Student: The target is nucleoside diphosphate kinase: MEKTFLMVKPDGVQRNLIGEIVSRFEKKGFQLAGAKLMSIPTELAEQHYGEHKERPFFGELVEFITSGPVFAMVWQGENVISTARLMMGATNPKDALPGTIRGDFGVTVGKNIIHGSDSPESAVREIGLFFKETELVEYTKLVNEWIY

The starting binder is this nanobody: EVQLVESGGGVVQPGGSLRLSCAASGFILSSSGLHWVRQAPGKGPEWVSSISRSGKYKLYADSVKGRFTISRDNSKNTLYLQMNSLRPEDTALYYCARTAIFEVDGPHSTIIFEYSSQGTLVTVSS

Here is the predicted structure of the unmutated complex.
Amino acid sequence: MEKTFLMVKPDGVQRNLIGEIVSRFEKKGFQLAGAKLMSIPTELAEQHYGEHKERPFFGELVEFITSGPVFAMVWQGENVISTARLMMGATNPKDALPGTIRGDFGVTVGKNIIHGSDSPESAVREIGLFFKETELVEYTKLVNEWIY
Amino acid sequence: EVQLVESGGGVVQPGGSLRLSCAASGFILSSSGLHWVRQAPGKGPEWVSSISRSGKYKLYADSVKGRFTISRDNSKNTLYLQMNSLRPEDTALYYCARTAIFEVDGPHSTIIFEYSSQGTLVTVSS
């Protein structure tokens, strides 16, 4: 079963959007495998964004994501990576459709609420960076029984 | 409604120095990363240097490392670029900018700047 990494960024946490976001993914039928509120250490943020170390925006990314607590999550389900990104909406909230997280709650591109892995490779890397194996929970959950 | 205004450009001889300034109005500079970008005659924009909100992270293009120093004074809402050991190839129109978009999407990451409108001209010639 495919897993993805999702993270409510410091702006989303400060705006009290954790509950709303969790509710949307649960109602979609995805299974929560791990979740935690955390302050990201600078070293971890630098590792997370390490491929951008030589990019103009690297320091800004690190400083933003460490500016306050985040809510890190692992979700699993069929096509969860691509579907979660559709549910998040376009990067610029002005272009995000109503019904998406960014379309319903985002105002400016620099405060776009949520991060989600962009590929299976990124999901594996990001889950491994933010979660220990012991922080992920395996359990059986009925899903899709009422969808088809 | 966001305004960024550069100053400090001019004509200098090779080996000379200039200090560029960029003052902001309509927003607080401490809320974003800041950048210097230059455009030489007949060429596209070239990124020069970036500084993070706190000033902790400073980054330079290879062509200017060791010669240029970026800094910011958040109490004065101002960005600076100290340019030393200037070369003829540094001749360009220099813009300041702030980050408007940053998305981490692996190799598809996108950054969009909000630029100053005028730029300040630096000419290095003998």

Where do they meet?

Tutor: The site centres on target residues 51 to 63, a loop running into a helix. It offers the nonpolar Pro56, Phe57 and Leu61 beside the acidic Glu60 and Glu63, with target Glu46, Arg85, Thr91 and Val109 also taking part. Numbering is sequential along each chain and follows no antibody scheme. The structures, and every verdict on stronger, weaker or unchanged binding, come from computation rather than measurement. Each round is compared with the incumbent, the best design so far.

Student: How does the nanobody fare with tyrosine in place of Thr99 and methionine in place of Val104?

Tutor: Thr99 hydrogen-bonds to target Glu60, and Val104 rests against target Tyr49, His52 and Leu61. The pair is predicted to be harmful, so the start remains the incumbent. No reliable bound structure emerges. The larger side chains may crowd the interface, but neither can be singled out.

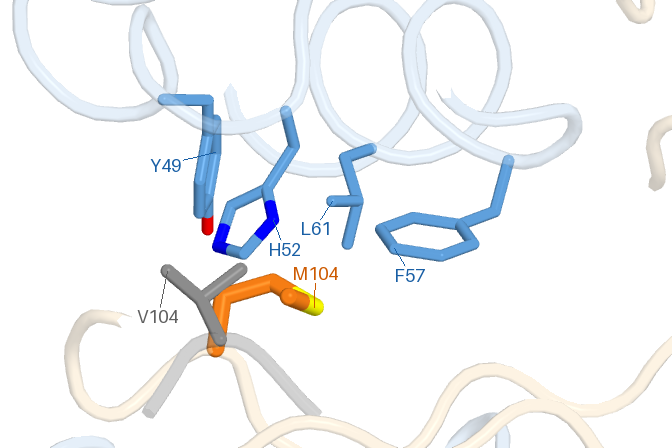
Methionine in place of binder Val104 near target Tyr49, His52 and Leu61, with the old side chain gray, the new one orange and target residues blue. Here and below, any dashes link polar atoms that lie close in one sampled model; only those that persist from model to model count as bonds in the text.

Student: What about valine in place of Thr99 and aspartate in place of Glu103?

Tutor: The old residues hydrogen-bond to target Glu60 and Thr91, respectively. The change is predicted to be harmless, though it is not kept. Val99 has no steady contact, Asp103 touches Thr91 without bonding, and binder Ser50 loses its bond to target Pro56, while binder Ser109 gains contact with target Phe57. Those hydrogen bonds appear dispensable here.

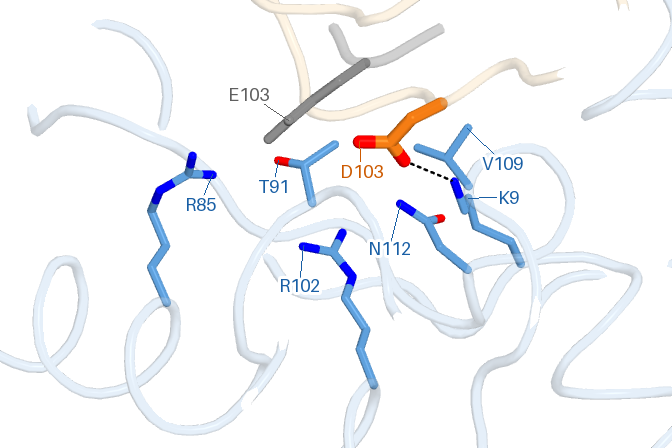
Aspartate in place of binder Glu103, near target Lys9, Thr91 and Val109.

Student: And arginine in place of Gly33?

Tutor: The glycine backbone hydrogen-bonds to target Glu60. This is a large predicted loss, with no dependable placement of the nanobody. A backbone lying so close to the target probably leaves no room for a long side chain.

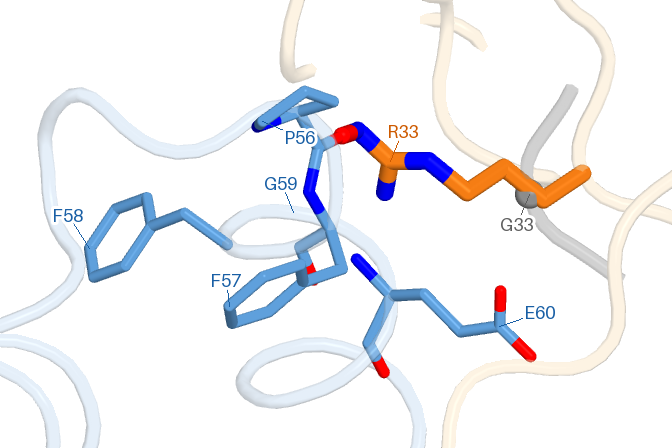
Arginine in place of binder Gly33, near target Pro56, Phe57 and Glu60.

Student: What happens with glycine in place of both Arg53 and Ser109?

Tutor: Arg53 bonds through its backbone to target Glu63, while Ser109 only grazes target His52, Arg55 and Phe57. The variant ranks higher and becomes the incumbent. Gly53 keeps the backbone bond and Gly109 adds one to target Arg55, although binder Ser50 and Glu103 lose their bonds to target Pro56 and Thr91. Glycine's flexibility may let the loops settle better, but the credit cannot be divided.

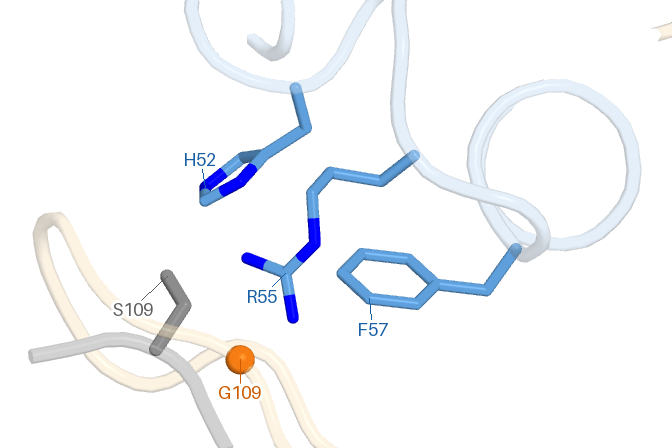
Glycine in place of binder Ser109, near target His52, Arg55 and Phe57.

Student: How about leucine in place of both Ser32 and Gly33?

Tutor: Ser32 brushes target Glu60, the partner of Gly33's backbone. This ranks far lower. Leu32 has no stable contact, and Leu33 presses against target Pro56, Phe57 and Glu60 without the backbone bond. Binder Leu59 and Thr99 lose hold of target Glu54 and Glu60, suggesting that the added bulk displaces its neighbours.

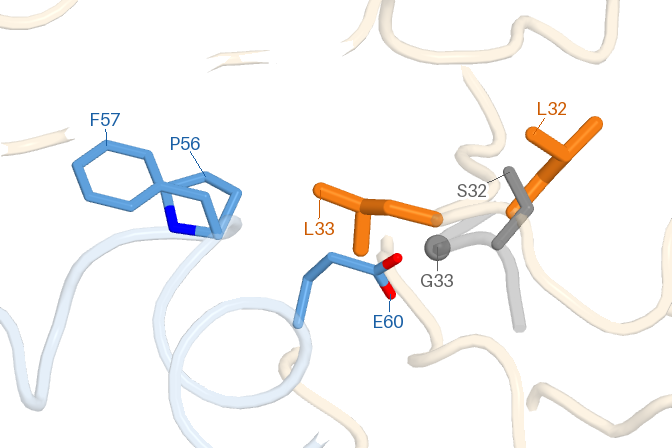
Leucine in place of binder Ser32 and Gly33, near target Pro56, Phe57 and Glu60.

Student: What does tryptophan in place of Tyr57 do?

Tutor: The tyrosine hydrogen-bonds to target Glu46 and lies across target Phe58, Gly59, Val62 and Glu63. The mutation is computed to be unfavorable. Tryptophan keeps the bond and most of the packing, and even reaches target Thr42, so the contacts do not readily explain the loss.

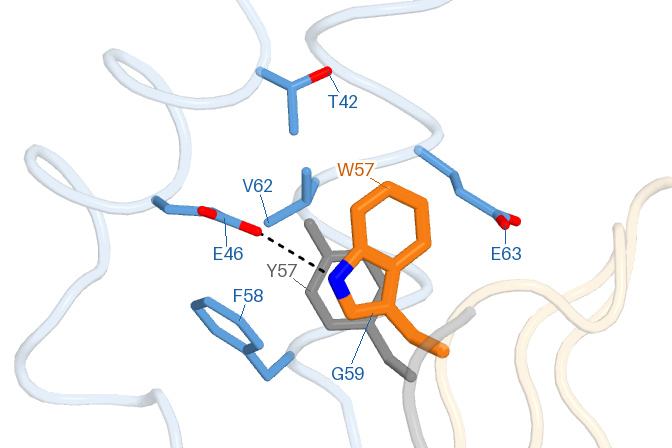
Tryptophan in place of binder Tyr57, near target Thr42, Glu46, Phe58 and Val62.

Student: And glycine in place of Ser54, with arginine in place of Thr99?

Tutor: Ser54 bonds to target Glu63 through both backbone and side chain, and Thr99 bonds to target Glu60. The result is a large predicted loss, without a trustworthy complex. Arginine might seem to suit a nearby glutamate, but it may be too long to fit, and the missing serine could also matter.

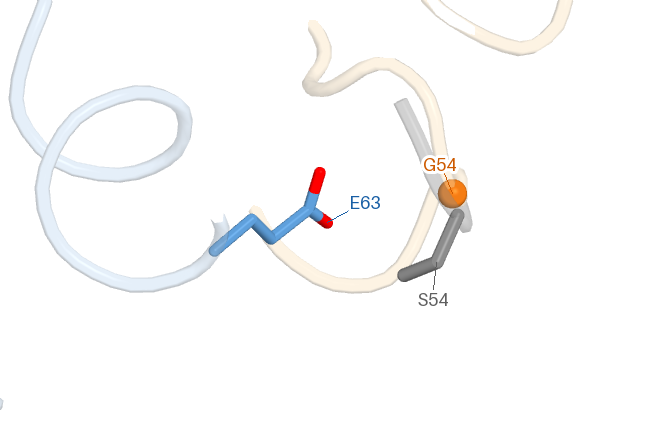
Glycine in place of binder Ser54, beside target Glu63.

Student: What of tryptophan in place of Leu59 and methionine in place of Phe102?

Tutor: Leu59 leans on target Glu54 and Arg55, and Phe102 on target Glu60 and Leu61. Together the mutations are predicted to be very harmful. The bound arrangement is uncertain, so crowding at 59 and the loss of a flat ring at 102 are only possibilities.

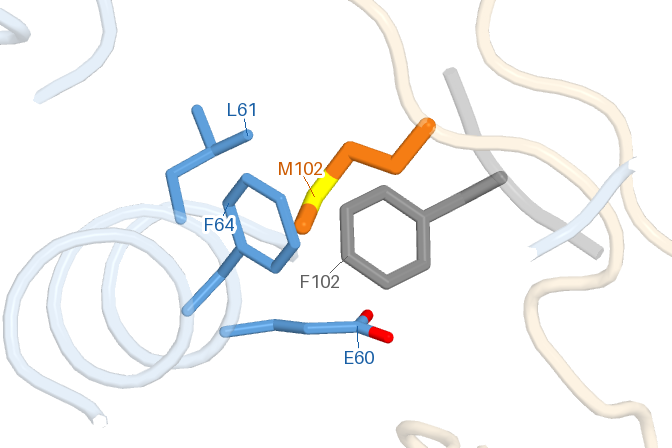
Methionine in place of binder Phe102, near target Glu60, Leu61 and Phe64.

Student: How does asparagine in place of Ser52 compare?

Tutor: Ser52 sits against target Gly59 and hydrogen-bonds to target Glu63. The variant ranks far lower. Asparagine keeps both contacts, but binder Gly53 loses its backbone bond to Glu63. Even a little extra size seems to disturb how the loop surrounds that glutamate.

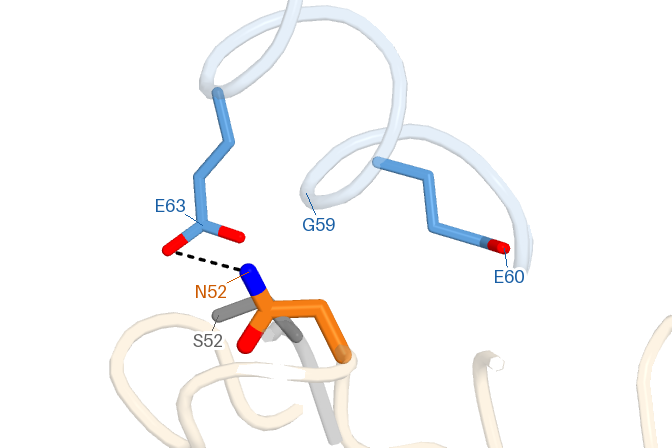
Asparagine in place of binder Ser52, near target Gly59, Glu60 and Glu63.

Student: What about threonine in place of Ser31 and valine in place of Tyr57?

Tutor: Ser31 only skims target Glu60, whereas Tyr57 bonds to target Glu46 and covers the helix around target Val62. This is computed to be strongly unfavorable, and no convincing complex results. Valine lacks tyrosine's reach and hydroxyl, making it the likelier cause, though this round does not isolate it.

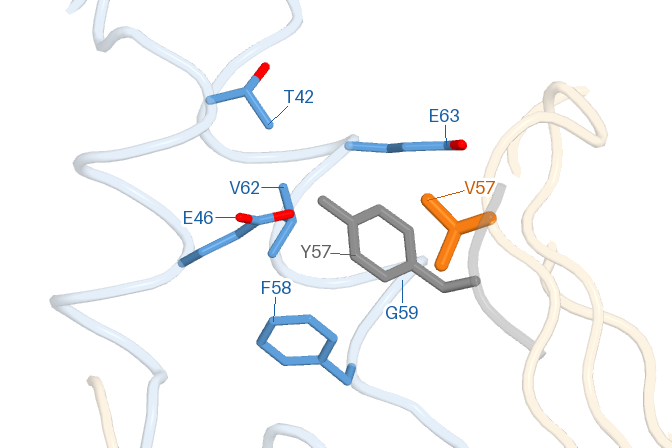
Valine in place of binder Tyr57, near target Glu46, Phe58 and Val62.

Student: And serine in place of Gly33, with tyrosine in place of Phe102?

Tutor: Both old residues meet target Glu60, and Phe102 also touches target Leu61. The ranking is about level, so the incumbent stays. Ser33 bonds to Glu60's backbone and Tyr102 adds target Phe57. Meanwhile binder Asp105 loses its salt bridge to target Arg85, and binder Glu103 leaves target Val109. Gains and losses may cancel, and position 33 apparently accepts a small side chain.

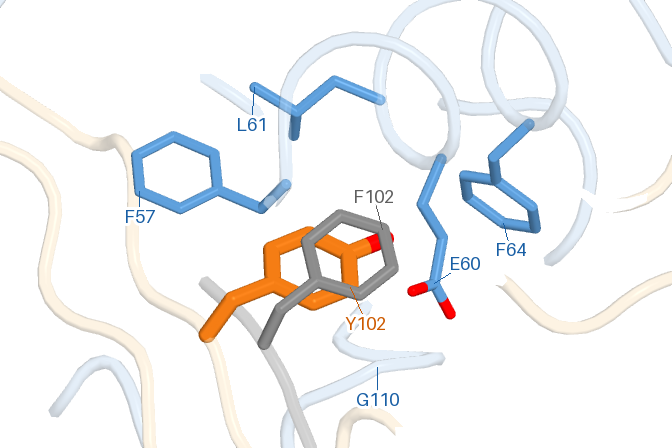
Tyrosine in place of binder Phe102, near target Phe57, Glu60 and Leu61.

Student: What follows from arginine in place of Tyr57 and glutamate in place of Gly109?

Tutor: Tyr57 spans target Glu46 and the helix around target Val62, and Gly109's backbone bonds to target Arg55. The predicted loss is large, with no reliable structure to inspect. Arginine may be a poor substitute for the ring, or glutamate may restrict the loop.

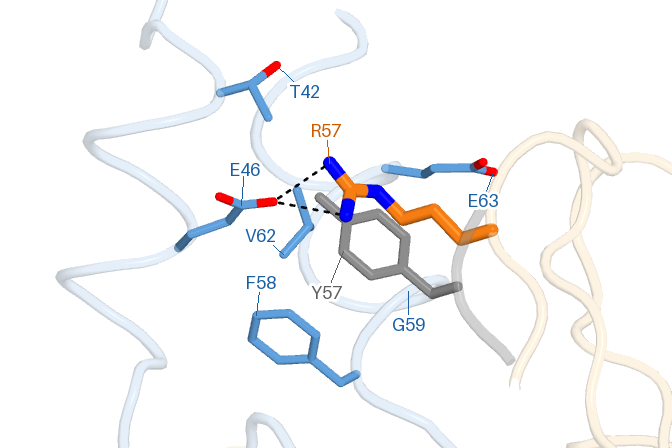
Arginine in place of binder Tyr57, near target Glu46, Val62 and Glu63.

Student: How about arginine in place of Ser52 and asparagine in place of Thr99?

Tutor: These small residues hydrogen-bond to target Glu63 and Glu60, respectively. The pair ranks far lower, and its contacts cannot be assigned with confidence. Crowding at 52 would fit the earlier result with asparagine there, though position 99 may contribute.

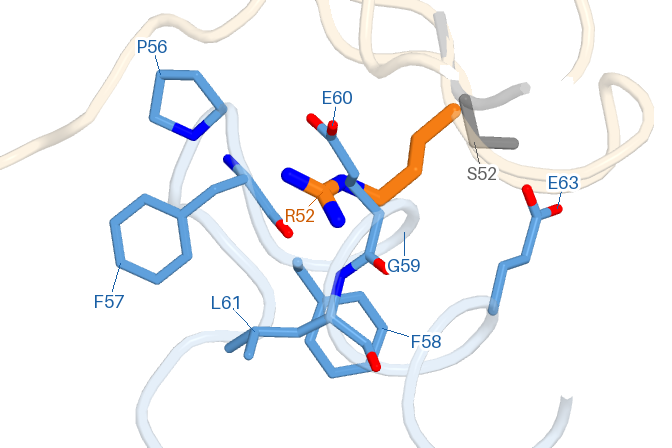
Arginine in place of binder Ser52, laid onto the earlier design's pose near target Gly59, Glu60 and Glu63.

Student: What does alanine in place of Glu103 do?

Tutor: In the incumbent, Glu103 forms a salt bridge with target Lys9, bonds to target Asn112 and touches target Thr91 and Val109. The mutation is predicted to be helpful and is carried forward. Ala103 retains only Val109, while binder Gly106 gains a backbone bond to target His52. Perhaps the glutamate's interactions do not repay the cost of stripping water from its charge, or the loop sits better without it.

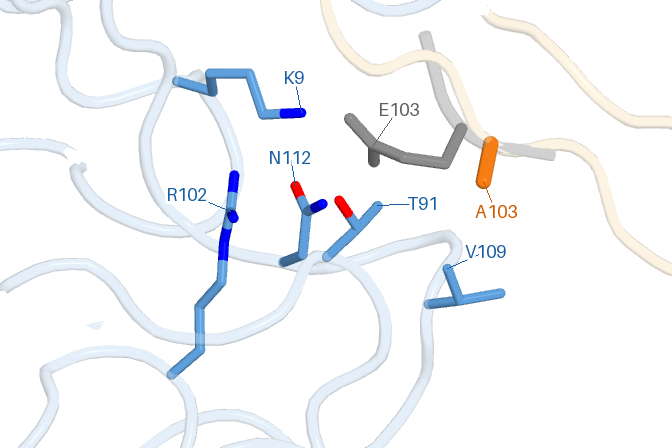
Alanine in place of binder Glu103, near target Lys9, Thr91, Val109 and Asn112.

Student: And leucine in place of Ser54, with tyrosine in place of Phe102?

Tutor: Ser54 bonds to target Glu63, and Phe102 now touches target Phe57, Glu60 and Leu61. This is computed to be neutral and is not kept. Leu54 preserves the backbone bond and trades the hydroxyl bond for packing, while Tyr102 keeps the same partners. Binder Lys56 gains a backbone bond to Glu63, and binder Ala103 leaves target Val109. The hydroxyl at 54 therefore seems replaceable.

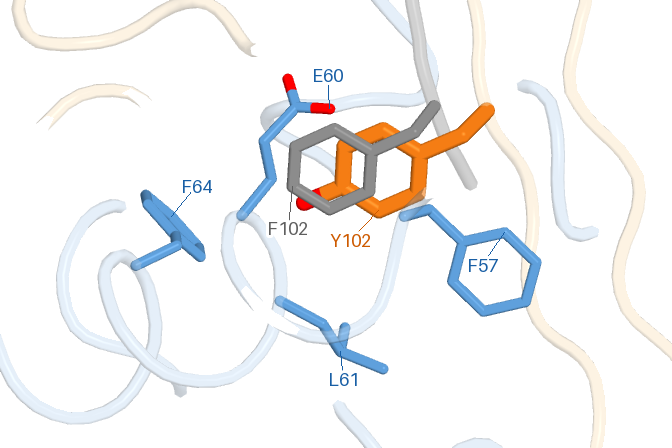
Tyrosine in place of binder Phe102, near target Phe57, Glu60, Leu61 and Phe64.

Student: What about tyrosine in place of Ala103 and lysine in place of Pro107?

Tutor: Ala103 touches target Val109, and Pro107 lies at the fringe of target Glu51, His52 and Asp118. This is a predicted gain, and both mutations enter the incumbent. Tyr103 covers target Thr91 as well as Val109, and Lys107 bonds through its backbone to Glu51. The ring offers more surface, and lysine has the backbone NH that proline lacks, so either could be responsible.

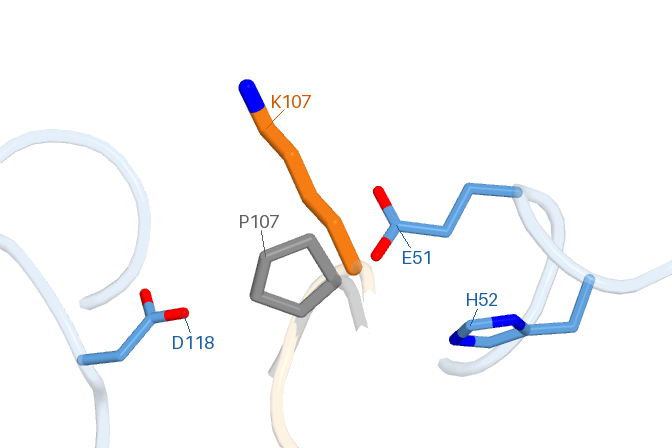
Lysine in place of binder Pro107, near target Glu51, His52 and Asp118.

Student: And tyrosine in place of Ile101?

Tutor: Ile101 makes only glancing contact with target Val109 in the incumbent. The mutation is predicted to be harmless but brings no advantage, so it is left out. Tyrosine rests more fully on Val109, which apparently adds little.

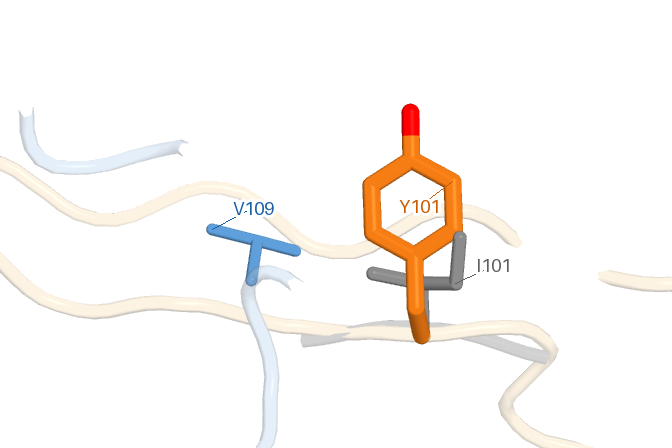
Tyrosine in place of binder Ile101, beside target Val109.

Student: Which design ranks highest overall?

Tutor: The one carrying Gly53, Tyr103, Lys107 and Gly109. It ranks far above the start, and its interface is predicted with confidence. Its sequence is: EVQLVESGGGVVQPGGSLRLSCAASGFILSSSGLHWVRQAPGKGPEWVSSISGSGKYKLYADSVKGRFTISRDNSKNTLYLQMNSLRPEDTALYYCARTAIFYVDGKHGTIIFEYSSQGTLVTVSS

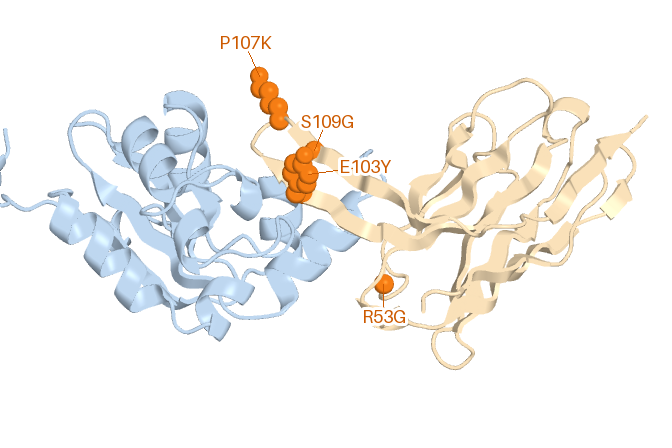
The whole final complex, with the target pale blue, the binder pale orange and the side chains that differ from the start as orange spheres.

Student: So what does this target want from a binder?

Tutor: The predictions favor small residues where the binder approaches the acidic helix: glycine or serine at 33 beside target Glu60, and serine at 52, with the backbone of 53 and 54, around target Glu63. They prefer tyrosine at binder position 57, bonding to target Glu46 while lying along the helix. Binder Trp47, Val104, Ile111 and either phenylalanine or tyrosine at 102 cover the patch formed by target Pro56, Phe57 and Leu61.

In the binder's long loop, the favored designs have an uncharged residue at 103 against target Val109, Asp105 paired with target Arg85, and backbone bonds from Gly106, Lys107 and Gly109 to target His52, Glu51 and Arg55.

The predictions argue against bulk at binder positions 33 and 52, and against replacing Tyr57. Less certainly, since the evidence comes from paired mutations, they favor compact threonine or valine at 99. Every variant that introduces arginine near the target's glutamates ranks far lower, which suggests that fit matters more here than opposite charge.